Interviewer: What surface does this minibinder cover?

Designer: It covers a strand edge of human BolA-like protein 3, along with neighbouring helical and loop residues. All structures and outcomes here are computed predictions, untested by experiment.

Interviewer: The target sequence is: MAAWSPAAAAPLLRGIRGLPLHHRMFATQTEGELRVTQILKEKFPRATAIKVTDISGGCGAMYEIKIESEEFKEKRTVQQHQMVNQALKEEIKEMHGLRIFTSVPKR

The 64-residue starting binder is: LKFLPDVLKGQKGEGVAIILKVASRREAIEAARIIRRRLGDELHYEVYYDEENKYLNHYAYRPD

Folding the sequences together gives this model.
């Protein structure tokens, strides 16, 4: 139980000869932020940046989402917003509010 | 409209979608007026109230 993977913030991962899990110096996301982020990664597999912030002080009541994805190319901004709204339609039922910013990757 | 100030904190003049739980169409209309005042007249607004699920779906974006 001593190694961890840099691919996720999951300190429970183990390697061959591991480092202690307690060397994890800083946790930056709430469980709600991680869950919403995971759903967005699943729904937008070509997203190039996802940032989910609990704006209710950690209570999970309100979130800010910033998402940049190739799936937004050639879509009007309102369509991009609606795609995110639809992707989170079940999670929104447990929220009081949400604000969404979308962008198209520059390439 | 208890949570509207929180979801608008720091917002000014940029495109954003605001999804907000509101109890009625009347509250949704009031919320939309407040959001428009905060974000300004230079954005386009598309505003929908989902009466079945009680959500204001408020879309603000820059005209392209």
């Amino acid at each position: 139980m001593a190694a961890w993977s840099p691919a996720a913030a999951a300190p429970l991962l183990r390697g061959i000869r591991g480092l202690p899990l307690h060397h994890r110096m800083f946790a930056t996301q709430t469980e709600g932020e991680l869950r919403v982020t995971q759903i967005l990664k699943e729904k937008f597999p070509r997203a190039t940046a996802i940032k989910v912030t609990d704006i209710s002080g950690g209570c999970g009541a309100m979130y800010e989402i910033k998402i940049e994805s190739e799936e937004f190319k050639e879509k009007r901004t309102v369509q991009q917003h609606q795609m995110v709204n639809q992707a989170l339609k079940e999670e929104i039922k447990e929220m009081h509010g949400l604000r969404i910013f979308t962008s198209v990757p520059k390439r | 409209l208890k949570f509207l100030p929180d979801v608008l904190k720091g917002q000014k003049g940029e495109g954003v979608a605001i999804i907000l739980k509101v109890a009625s169409r009347r509250e949704a209309i009031e919320a939309a007026r407040i959001i428009r005042r905060r974000l300004g007249d230079e954005l386009h607004y598309e505003v929908y109230y989902d009466e079945e699920n009680k959500y204001l779906n408020h879309y603000a974006y820059r005209p392209d």

We'll call the best design so far the template. The first mutant carries E46R and Y55I. Binder E46 touches target V78, while Y55 rests on target I92 and hydrogen-bonds to the I92 and K93 backbone. True or false: binding suffers.

Designer: False; predicted binding improves, and this becomes the template. Both positions keep their packing. The tyrosine's hydrogen bonds go, but binder K21 now bonds to the target's K93 backbone, which may compensate. Neither substitution can be credited alone.

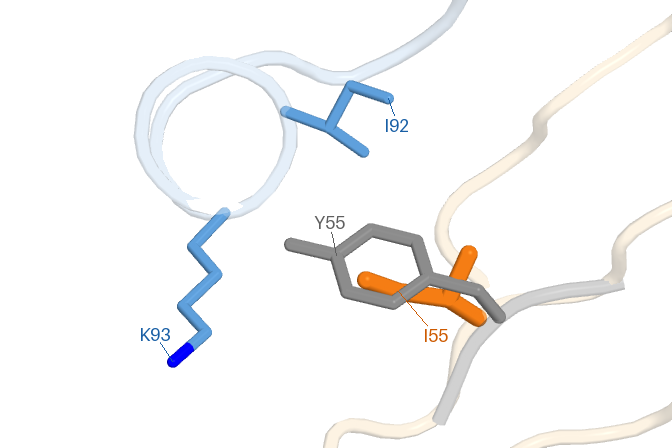
Y55I beside target I92 and K93, with the old side chain gray, the new one orange and target residues blue. In every panel, a dashed line is a polar contact in that particular model; only those that persist from model to model count as bonds in the text.

Interviewer: In the binder's first helix, D6 and V7 both touch target M62 and make backbone hydrogen bonds to R99; V7 also meets G97. Is D6P with V7L an upgrade?

Designer: No, it's a predicted downgrade. Both hydrogen bonds disappear, P6 only grazes target R99, and L7 lies against it. Binder F3 also leaves target M62 and H96. Proline restricts the backbone, which may reposition this segment.

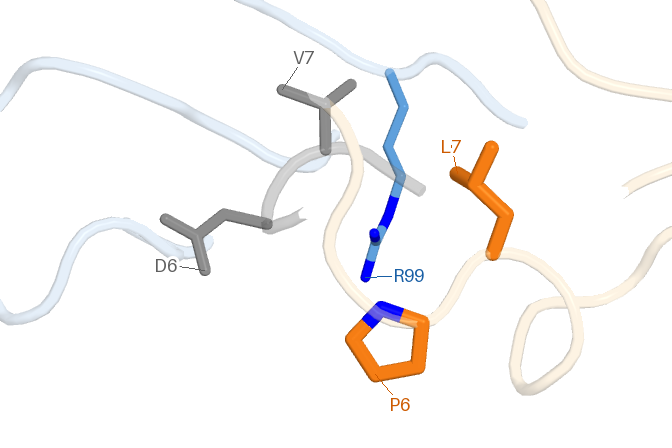
V7L and D6P near target R99, with the old binder overlaid on the new pose.

Interviewer: Consider V7L with F3Y, where the binder's loop phenylalanine lies against target M62 and H96. Does the pair raise, lower or preserve binding?

Designer: It preserves predicted binding, so the template stays. Y3 keeps the same partners, and L7 adds target L98. Both substitutions are conservative, which probably explains the tolerance.

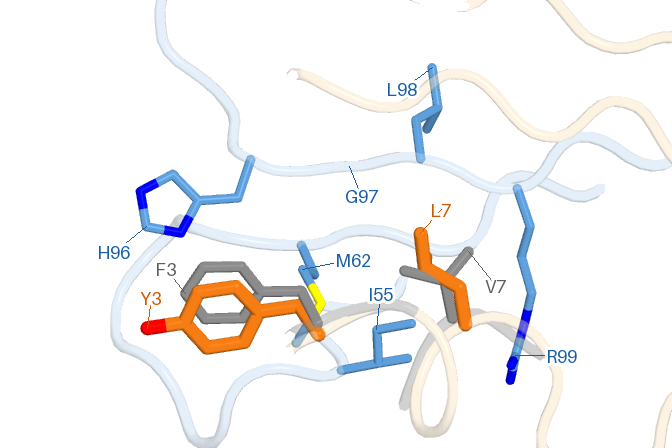
V7L and F3Y among target M62, H96, L98 and R99.

Interviewer: Now V7L comes with D64Q. The binder's terminal aspartate hardly reaches target R76. Would you expect these to help?

Designer: Yes, they're predicted to help, and both enter the template. L7 again adds target L98, while Q64 rests against R76 and hydrogen-bonds to T77. Longer side chains may bridge small gaps at both sites, though their contributions aren't separated.

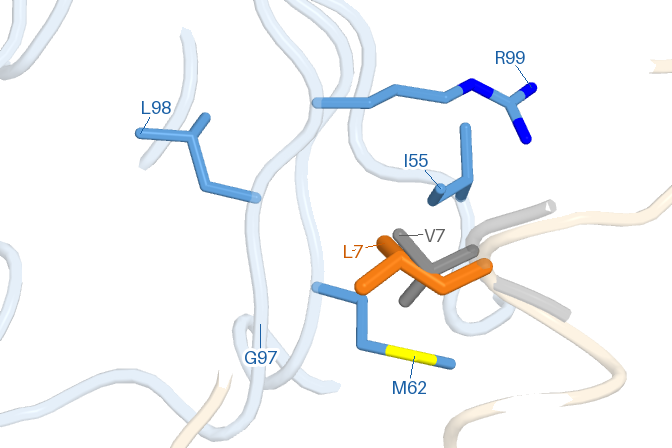
V7L beside target M62, G97, L98 and R99.

Interviewer: Binder F3 still touches target M62 and H96, and D6 touches M62. Does a mutant with F3Y and D6P bind more tightly?

Designer: No, modelled binding is weaker. Y3 shifts from target H96 toward the target's I55 and S56, and P6 leaves M62. Binder L7 loses target G97, L98 and its bond to R99. The segment seems to settle into a poorer arrangement.

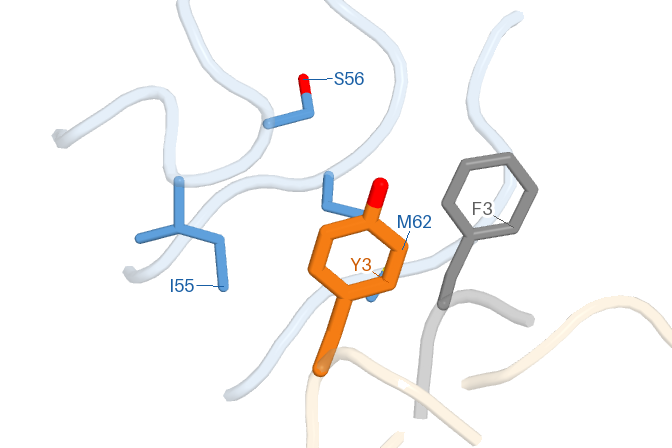
F3Y near target I55, S56 and M62, with the old binder overlaid on the new pose.

Interviewer: Judge D6P with Q11L. Binder D6 sits against target M62, and loop residue Q11 against target R99 and F101. Does binding drop?

Designer: No, it climbs slightly in the prediction, giving a new template. Both positions keep their partners, and binder K9 gains a backbone hydrogen bond to target R99. Leucine plausibly suits the F101 ring and arginine's hydrocarbon stem. Proline stays on M62 here, so its effect appears to depend on its neighbours.

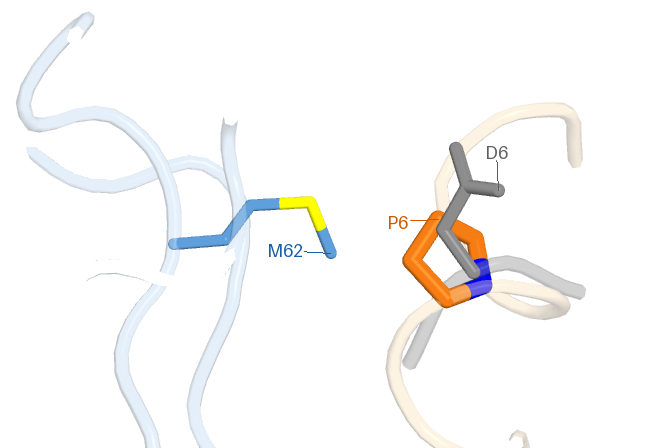
D6P beside target M62.

Interviewer: F3Q and L11E replace the binder's ring on target M62 and H96, and its leucine on R99 and F101. True or false: this binds less well than the template.

Designer: True, according to the prediction. Q3 hydrogen-bonds to target H96 but loses M62, and E11 finds no lasting contact, despite the positive R99 nearby. Lost hydrophobic packing at either site could be responsible.

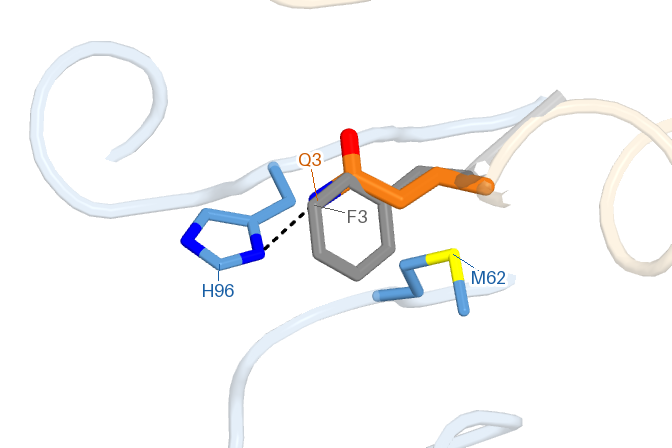
F3Q beside target M62 and H96.

Interviewer: Next, F3Y alters that same ring, while R46L replaces an arginine on the binder's second strand that touches target V78. Is that an upgrade?

Designer: No, it's computed as a sideways move, and neither is kept. Y3 retains its packing and adds a hydrogen bond to target H96, while L46 still meets V78. Preserving the packing seems to matter more than adding that bond.

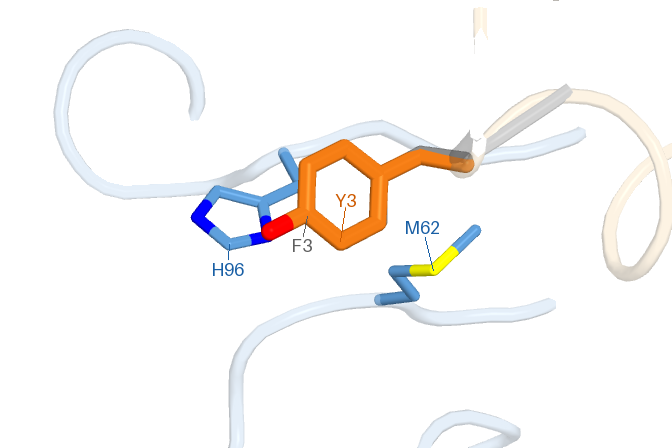
F3Y beside target M62 and H96.

Interviewer: Take R46W with Y61E. Both original binder residues touch target V78, and Y61, on the third strand, also touches T77. Is binding raised, lowered or preserved?

Designer: Preserved, as modelled, so the template stands. W46 stays on target V78. E61 keeps its packing, forms a salt bridge with target R76 and hydrogen-bonds to the T77 and V78 backbone. The cost of stripping water from glutamate may offset those gains.

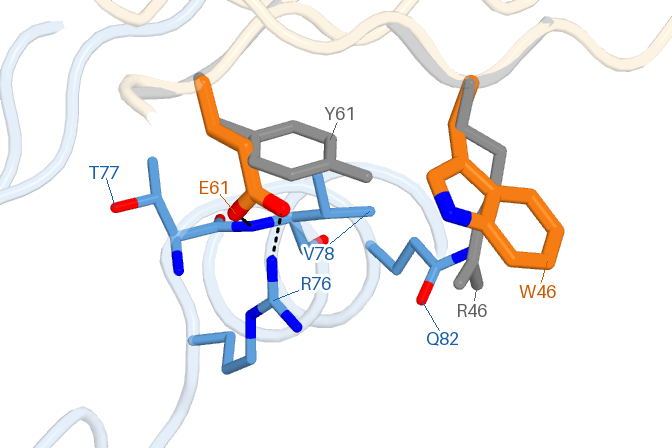
Y61E and R46W near target R76, T77, V78 and Q82.

Interviewer: Binder P6 rests on target M62, while loop residue G15 only brushes target H81 and F101. Should P6I with G15P help engagement?

Designer: No, predicted engagement seems unaffected, and neither carries forward. I6 additionally reaches the target's I55, while P15 remains at the fringe. Apparently that extra contact adds little.

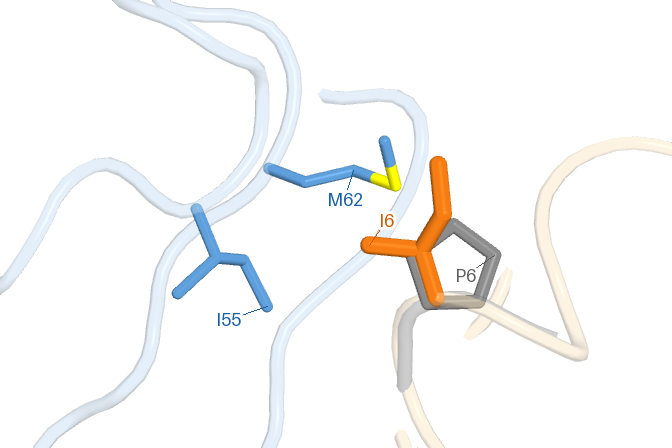
P6I beside target I55 and M62.

Interviewer: On the binder's first strand, V16 touches target F101. Binder I19 sits among target N85, I92 and L98, pairing backbones with L98. Do V16Y and I19K make binding tighter?

Designer: No, predicted binding is far weaker. Both positions keep their partners, but binder K21 and N57 lose hydrogen bonds to target K93 and N85, respectively. Burying lysine's charge beside I92 and L98 is a likely cost, though the bulkier tyrosine may contribute.

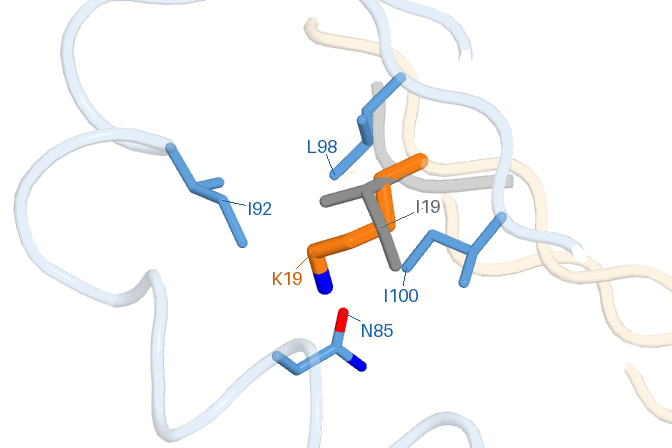
I19K among target N85, I92, L98 and I100.

Interviewer: Judge E14M with V16H, at binder loop and strand positions that both touch target F101. Does binding drop?

Designer: Yes, the prediction drops. Both still touch F101, and H16 adds a backbone hydrogen bond to target H81. However, binder L7 loses target M62, and binder R46 loses V78. Position 16 may prefer a compact side chain, though neither ring tried there comes alone.

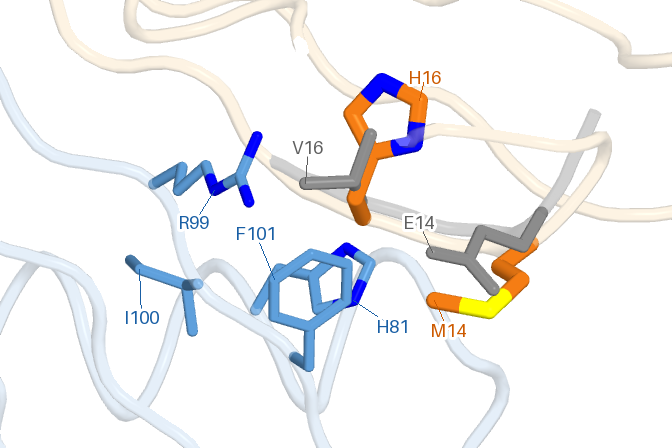
V16H and E14M near target H81, R99, I100 and F101.

Interviewer: Now I18Y with R46M. Binder I18, on the first strand, just skims target L98 and R99, while R46 touches V78. True or false: binding falls below the template's.

Designer: True, and the predicted loss is large. Y18 presses on target R99 and M46 keeps V78, while binder F3 loses target H96 and binder L7 loses G97. Since position 46 accepts leucine and tryptophan in other mutants, I suspect crowding by the tyrosine, but that isn't isolated.

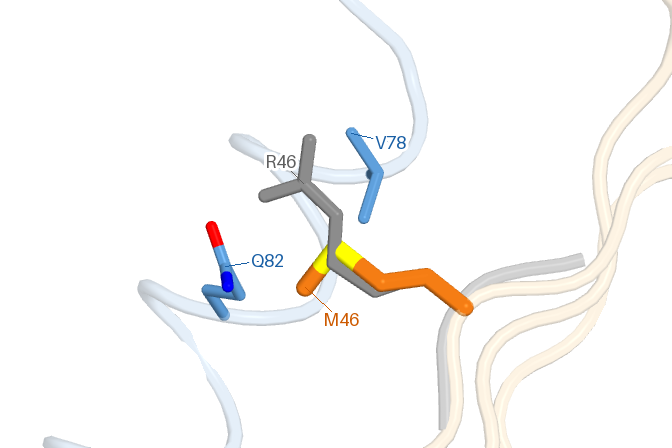
R46M beside target V78 and Q82.

Interviewer: Binder P6 and L7 share target M62, and L7 also contacts G97, L98 and R99. Is P6W with L7F an upgrade?

Designer: No, it's a sideways move in the prediction, and the template remains. W6 trades M62 for the target's I55. F7 keeps leucine's contacts and adds packing on target I55 and R99, but binder K9 loses its bond to R99. The gains and losses may cancel.

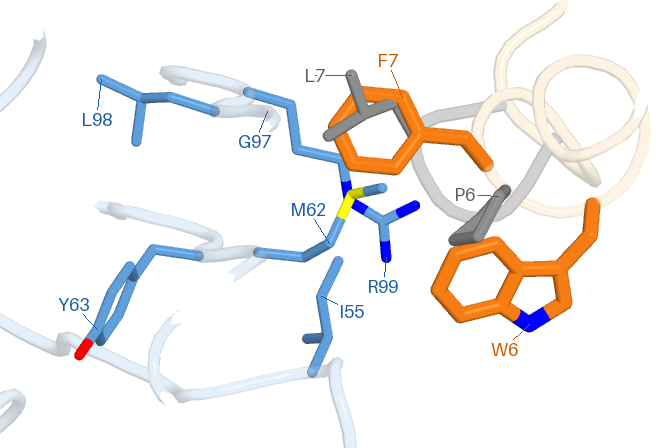
L7F and P6W among target I55, M62, L98 and R99.

Interviewer: Consider I18M with L20Q. On the binder's first strand, I18 scarcely contacts target L98 and R99, and L20 scarcely contacts H96 and G97. Does binding rise, fall or hold?

Designer: It's predicted to fall. Both new residues remain marginal, so their contacts don't explain it. Binder I19 shifts from target I92 to I100, perhaps because the substitutions disturb the binder's own packing.

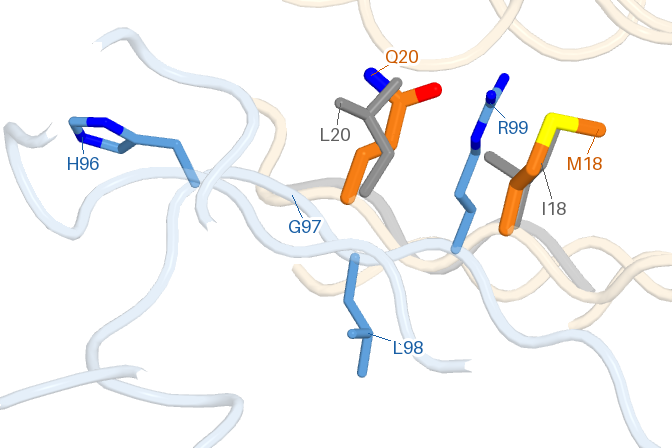
I18M and L20Q near target H96, G97, L98 and R99.

Interviewer: Which design comes out best overall?

Designer: The template carrying D6P, V7L, Q11L, E46R, Y55I and D64Q. Its predicted binding is far better than the start's, and its interface is modelled with confidence.

Its sequence is: LKFLPPLLKGLKGEGVAIILKVASRREAIEAARIIRRRLGDELHYRVYYDEENKILNHYAYRPQ

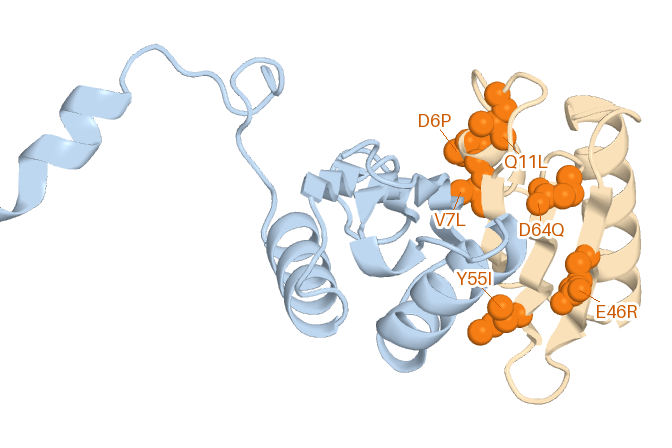
The final complex, with the target pale blue, the binder pale orange and side chains that differ from the start as orange spheres.

Interviewer: So what does this target want from a binder?

Designer: The predictions favor a paired strand with hydrophobic packing around it. Binder A17, I19 and K21 bond backbone to backbone with target I100, L98 and H96. Nearby, they favor an aromatic ring at binder position 3 against target M62 and H96, a hydrophobic residue at 7 against M62 and L98, and leucine at 11 and compact valine at 16 against F101.

On the target's helix, binder N57 and Y59 hydrogen-bond to N85, though neither is varied. Binder position 46 accepts quite different side chains against target V78, and 61 accepts tyrosine or glutamate.

Because substitutions come in pairs, the cautions are inferences: avoid charge at binder positions 11 and 19, glutamine at 3 and 20, and bulky rings at 16 and 18. Proline at 6 is favored only in a setting where its neighbours keep their hold on the target.